# Fitting a helical minibinder to a pentapeptide repeat protein

The starting design was a 94-residue helical minibinder, modelled against the loops and short helices of a pentapeptide repeat-containing protein from Barnesiella intestinihominis. Every structure and effect on binding described here came from computation, not experiment.

Target sequence: MKLKSCNFIDCNLEEADFTECNLAEANFDRAVLNRTVFFHTNLEQADFSTAIGYEIDPRHNSLRKARFSLAEVIGLLRPFSIV

Starting design: MSLIELIKEILERWKKFAEKIDPEFAEDIEEVIEEAEENLDDDEESVARIVNAFFDVYYDGFGGKHPEEYKKLQEYALIGKSFDEALELVIEEQ

The two are predicted to dock like this:
Amino acid sequence: MKLKSCNFIDCNLEEADFTECNLAEANFDRAVLNRTVFFHTNLEQADFSTAIGYEIDPRHNSLRKARFSLAEVIGLLRPFSIV
Amino acid sequence: MSLIELIKEILERWKKFAEKIDPEFAEDIEEVIEEAEENLDDDEESVARIVNAFFDVYYDGFGGKHPEEYKKLQEYALIGKSFDEALELVIEEQ
């Protein structure tokens, strides 16, 4: 499903399923992403900087050039960390 | 451990893997390690730049330049291997 550059500003996307979607350049400004599924999702250049509740595994999604709040970046790196 | 220190620690392990398959890729990783060391300030712009460089290594270095290895690493993740275990398994298959 093609959702490139889609605008999700202020949306409640709780429990939505974006498996295998193209969400390149999507704007999730102030979106609620609790339990939202991202699996094999293209999120290139997507904006998560003010979104809440998301968990995204970089190993199973494309996050090239995506924007995040600094507070959330450590969680994105956990799959690669020894601890 | 700071975010930059965590990124450096991850990249050091990736560099060891890269040295075994593509020394030029290992050099690319070392450049990011050196850039991270030069930007030990915690300002948001410097951290964001290093994070972007880190993901460039992952998606362009592994994913773009070494797609067969990258696919194996993703498959190992699906069956529950840690990333370090996956790196070792890929090397053993060489």

The binder's first and third helices covered a hydrophobic patch formed by target L70, V73, I74, L77 and F80. Its third and fourth helices met the target loop running from P58 to K65, while the fifth sat beside target F80 and I82. All mutations below were made in the binder.

## The target loop and the hydrophobic patch

Round 1 tried F54L/Y59F. F54 rested on target L77 and F80, while Y59 lay along target S62 to R64 and hydrogen-bonded to the backbone of P58, N61 and L63. Placed in the starting design, the pair shifted predicted binding sharply for the worse. No reliable pose emerged, so losing either F54's ring or Y59's hydroxyl could have been responsible.

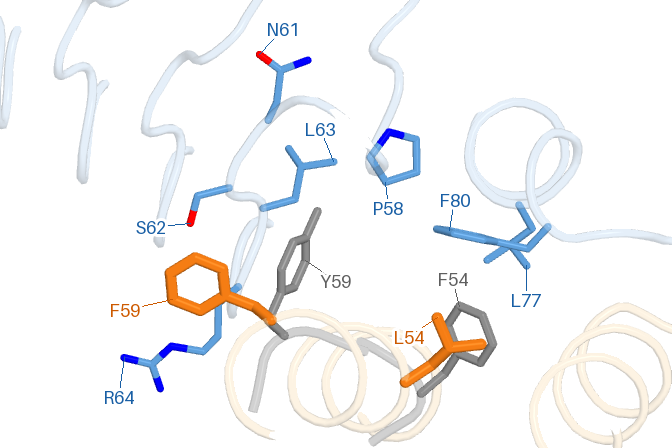
F54L/Y59F near target P58, N61, L63, L77 and F80, with old side chains gray, new ones orange and target residues blue. Each close-up shows one of several predicted models, with close polar atoms joined by dashes; a bond that most other predictions lack is treated as absent in the text.

Round 2 tried L3I/L40E/L73F. L3 touched target V73 and I74, and the other two had no steady contact. With these mutations, binding was expected to be better, and the variant became the parent sequence, the base for further changes. I3 now met target L70 and I74, and F73 lay against target R59. Aromatic rings pair well with arginine, though no mutation could be credited individually.

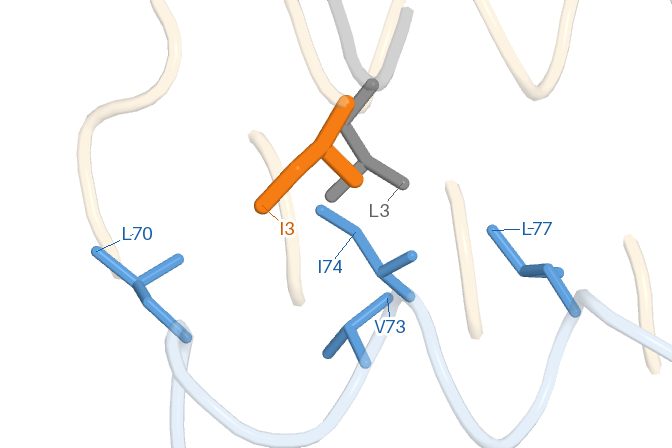
L3I beside target L70, V73, I74 and L77.

Round 3 considered Y59E/D60E, changing the loop-binding tyrosine and an aspartate salt-bridged to target R64. Relative to the parent sequence, predicted affinity was lowered. E60 kept the bridge, but E59 lost the backbone bonds to target P58 and N61 and sat near target E44, whose like charge may have repelled it.

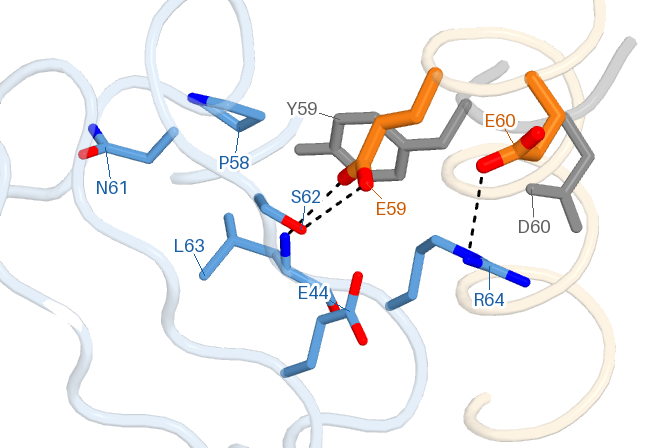
Y59E/D60E with target E44, P58, N61 and R64.

Round 4 brought R13L/F55A/Y59N. R13 bonded to the backbone of target F80 and touched I82, F55 met target P58 and L63, and Y59 held the loop. In modelled binding, the advantage went to the parent sequence by far. The variant had no dependable pose, perhaps because several anchors went together.

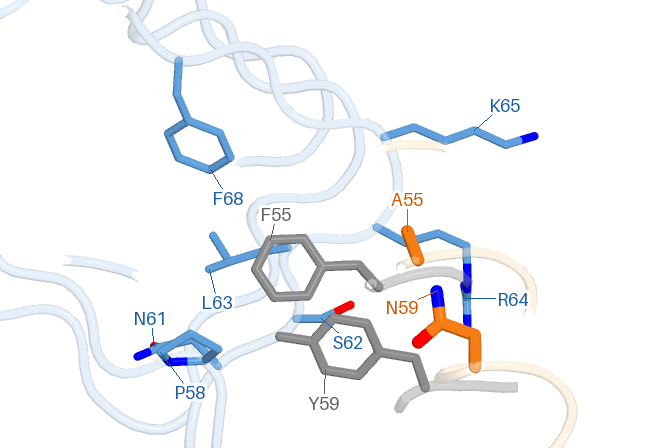
F55A/Y59N laid onto the earlier pose, near target P58, L63 and F68.

Round 5 paired A48L/A77S. A48 had no regular partner, and A77 touched target R59. The model said the pair strengthened the interface, and it was carried into the parent sequence. L48 grazed target F68, S69, L70 and V73, S77 stayed against R59, and binder F55 traded target L63 for F68 and L76. A snugger hydrophobic fit may explain the gain.

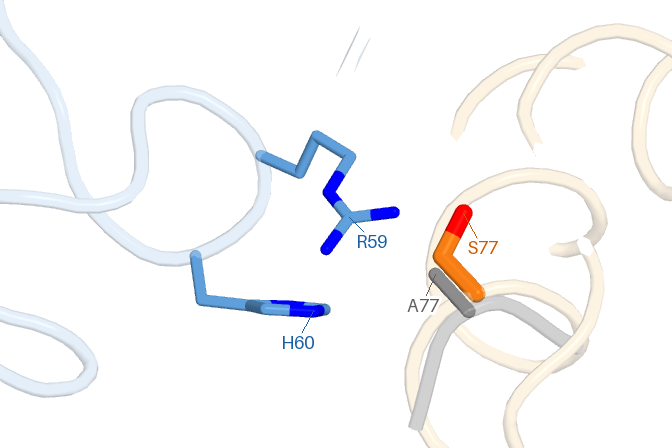
A77S beside target R59 and H60.

## Along the loop's backbone

Round 6 tried F25W/Y58F/Y59E. F25 had no steady contact, Y58 leaned on target R59 and F80, and Y59 bonded to the loop. In the parent sequence, these shifted computed binding very unfavorably. F58 kept its partners and W25 gained none, so suspicion fell on E59, which bonded to target S62 and L63 but missed P58 and N61.

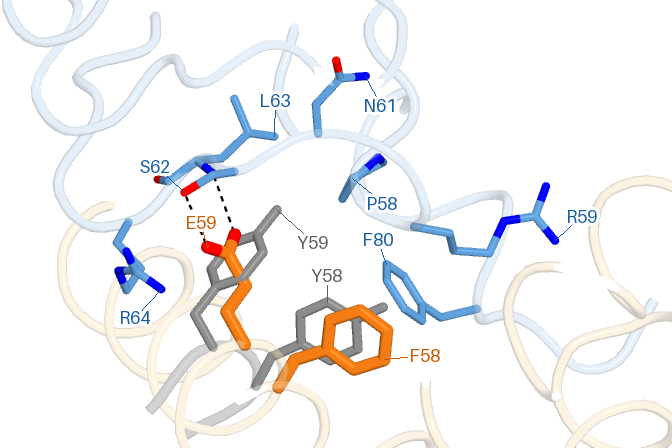
Y58F/Y59E with target R59, S62, L63 and F80.

Round 7 made I7V/Y59E, at an isoleucine touching target L77 and the same loop-binding tyrosine. Binding was predicted to be much poorer. V7 still reached L77, and E59 formed a salt bridge with target R64, apparently a poor substitute for the tyrosine's contacts.

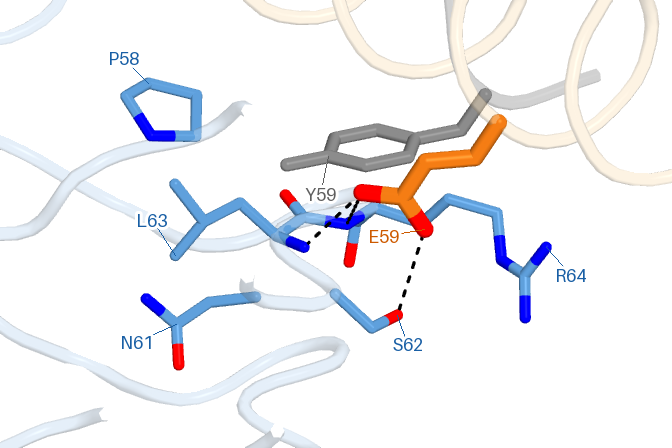
Y59E against target P58 and N61 through R64.

Round 8 considered S46A/Y59E, where only the tyrosine had been in steady contact with the target. Modelled affinity fell far below that of the parent sequence. A46 made no lasting contact, while E59 bridged to target R64 near target E44. Glutamate was probably too short to span the loop as tyrosine had.

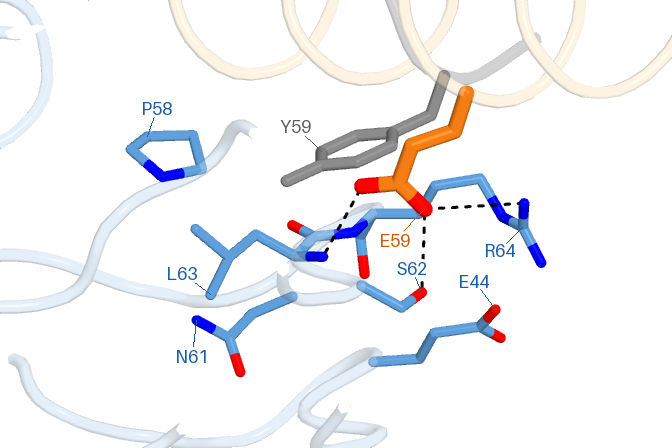
Y59E with target E44, S62, L63 and R64.

## Around target F80

Round 9 introduced E9L/I10Y. E9 brushed target I82, and I10 sat on target F80. The predicted comparison strongly favored the parent sequence. Y10 met I82 instead, binder R13 lost both F80 and I82, and binder L6 left target L77, suggesting that the bulky ring displaced the first helix.

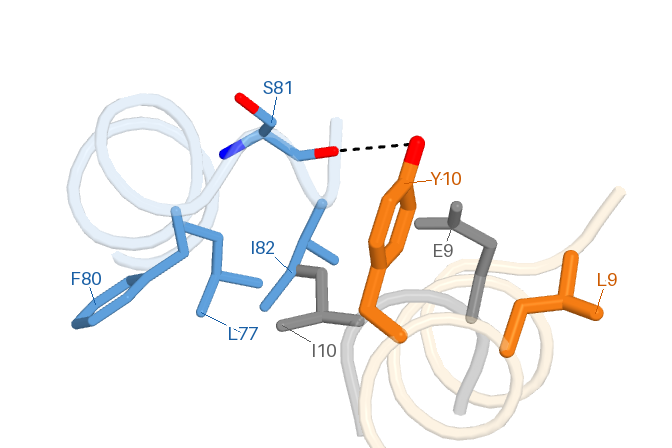
E9L/I10Y near target L77, F80, S81 and I82.

Round 10 tried L78I/F83E. L78 nestled against target F39 and H60, and F83 against target F80. According to the model, the interface weakened greatly. Neither new residue held a contact. A carboxylate suits a hydrophobic surface poorly, and isoleucine's different branching may also have mattered.

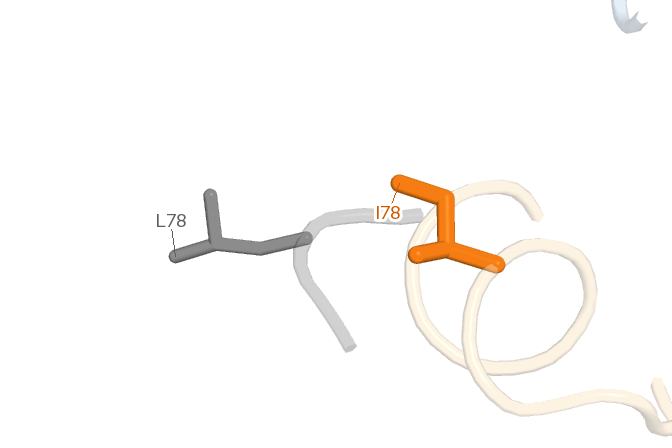
L78I, with the old binder laid onto the new pose and no target residue near enough to draw.

Round 11 made Y58M/F83L, replacing two rings that touched target F80, with Y58 also touching target R59. The pair moved predicted binding far in the wrong direction. M58 kept only F80, although L83 reached target F80, S81 and I82. Aliphatic chains may have lacked the broad faces these rings offered.

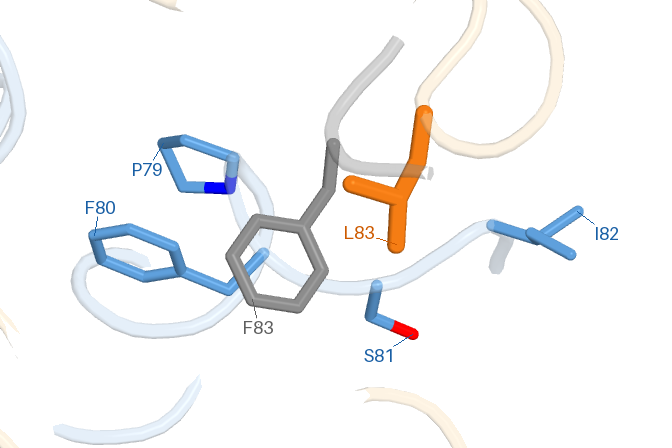
F83L beside target P79 through I82.

## The third helix's binding face

Round 12 tested E44K/F55Q. Binder E44 touched target L70, and F55 sat among target P58, F68 and L76. With both changed, binding was expected to be far poorer. No trustworthy pose was found, though a polar amide in that greasy pocket was a plausible cause.

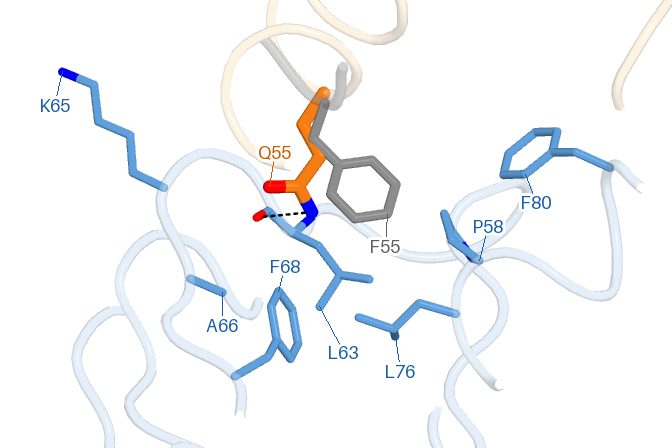
F55Q among target P58, L63, F68 and L76.

Round 13 considered V47T/Y59E/G63A. V47 touched target L70, Y59 held the loop, and G63 had no steady partner. Computed affinity was greatly lowered. T47 kept L70 and A63 added nothing, while E59 again lay near target E44 without the tyrosine's bonds to P58 and N61, the likeliest cost.

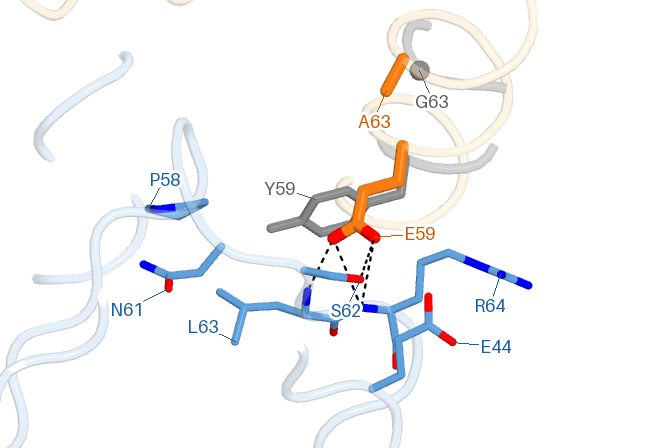
Y59E/G63A with target E44, P58, N61 and R64.

Round 14 combined R49K/I50V/Y59E, of which only Y59 had consistently touched the target. The parent sequence held a large predicted advantage. K49 and V50 found no partners, and E59 bridged to target R64 near target E44. Y59E was never tested alone, but its recurrence in weaker variants implicated it.

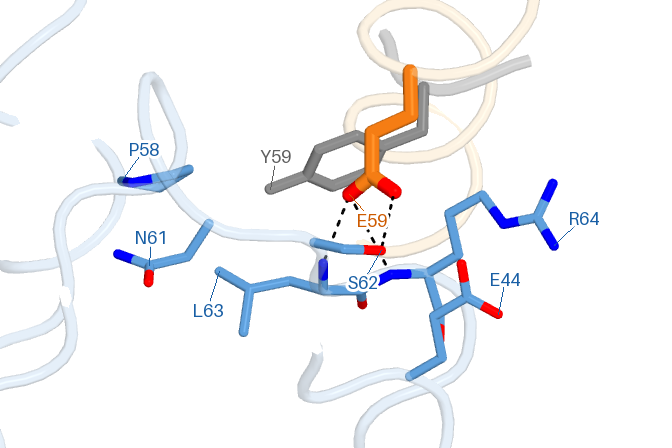
Y59E near target E44, S62, L63 and R64.

## The flanks, by target I82 and R59

Round 15 tried S2G/W14L/Y58F. S2 and W14 lacked steady contacts, while Y58 touched target R59 and F80. The model rated the interface about equally strong, and the parent sequence stayed. F58 kept F80 but lost R59, and binder R13 lost its backbone bond to F80. Neither that bond nor Y58's hydroxyl seemed essential.

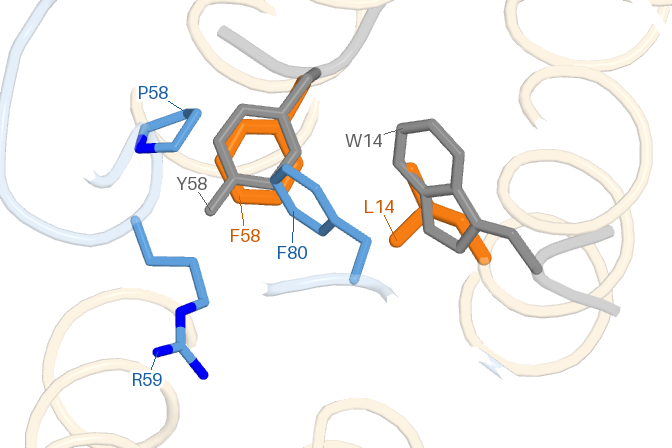
W14L/Y58F with target P58, R59 and F80.

Round 16 paired I10Y/Y70F. I10 rested on target F80, and Y70 skimmed target P58 and R59. Added to the parent sequence, they shifted modelled binding steeply downward. F70 held no contact, and Y10 touched F80 and I82, but binder L6 and R13 lost the same contacts as in round 9, again suggesting crowding.

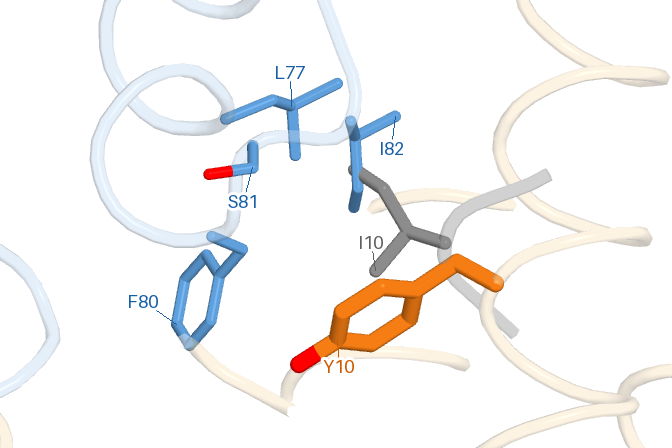
I10Y beside target L77, F80, S81 and I82.

Round 17 made R13Q/D56Q. R13 engaged target F80 and I82, and D56 lightly touched target K65. Binding was predicted to be much poorer. Q13 kept I82 without the backbone bond, and Q56 had no steady partner. Since round 15 tolerated losing that bond, the contacts did not fully explain the drop.

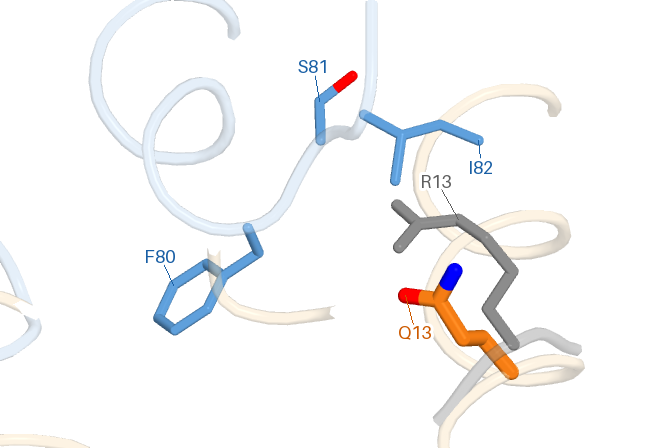
R13Q next to target F80, S81 and I82.

Round 18 considered Y58I/Q74Y. Y58 lay against target R59 and F80, and Q74 hydrogen-bonded to R59's backbone. Predicted affinity dropped far below that of the parent sequence. Without a credible pose, a lost ring at 58 and excess bulk at 74 remained guesses.

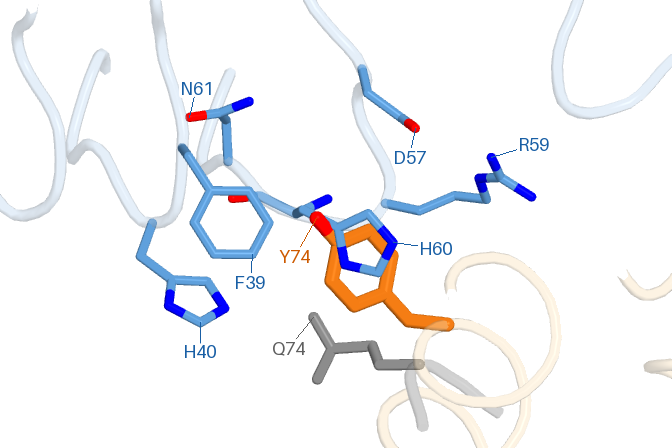
Q74Y laid onto the earlier pose, near target F39, R59 and H60.

Round 19 tried E9M/L78I/F83L. E9 grazed target I82, L78 met target F39 and H60, and F83 touched target F80. The computed advantage lay heavily with the parent sequence. None of the replacements held a contact and, as in round 10, binder F73 left target R59, suggesting that this flank had loosened.

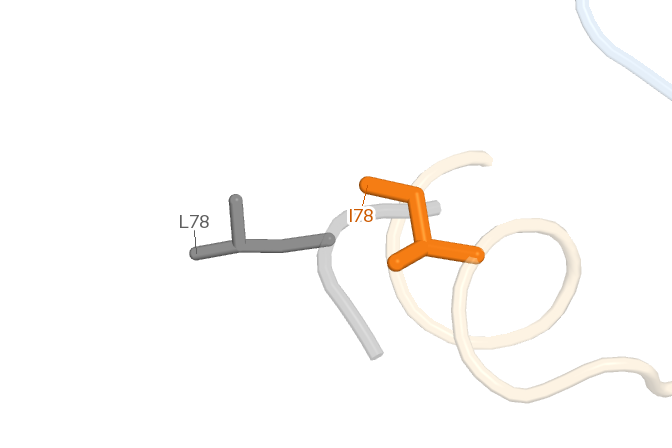
L78I, with the old binder overlaid on the new pose and no target residue within drawing range.

## What this target wants

The best design came from round 5 and carried L3I/L40E/A48L/L73F/A77S. It had a confidently modelled interface and far better predicted binding than the starting design.

Final design: MSIIELIKEILERWKKFAEKIDPEFAEDIEEVIEEAEENEDDDEESVLRIVNAFFDVYYDGFGGKHPEEYKKFQEYSLIGKSFDEALELVIEEQ

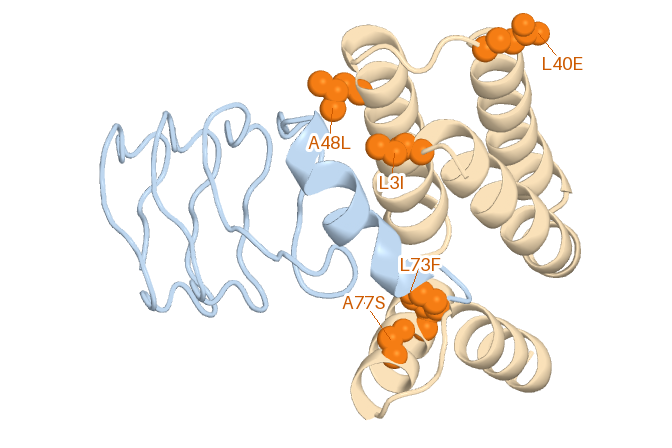
The final complex, with the target pale blue, the binder pale orange and side chains changed from the start as orange spheres.

Because mutations came in groups, the preferences at single positions were inferred. The predictions favored tyrosine at binder position 59, where one side chain could both lie along the target loop and hydrogen-bond to its backbone. Nearby, binder Q74 bonded to the backbone of target R59, and binder D60 paired with target R64.

They also favored aromatic residues at binder positions 54, 55, 58 and 83, covering target P58, F68, L76, L77 and F80, with either tyrosine or phenylalanine acceptable at 58. At the edges, they preferred a compact hydrophobic residue at 10, arginine at 13 and leucine at 78. Larger hydrophobic residues at 48 and 73 accompanied the gains.

The changes to avoid, on these predictions, were replacing binder Y59 (glutamate being the best-documented case), small or polar residues at 55, tyrosine at 10 or 74, isoleucine at 78, and removing the rings that surrounded target F80.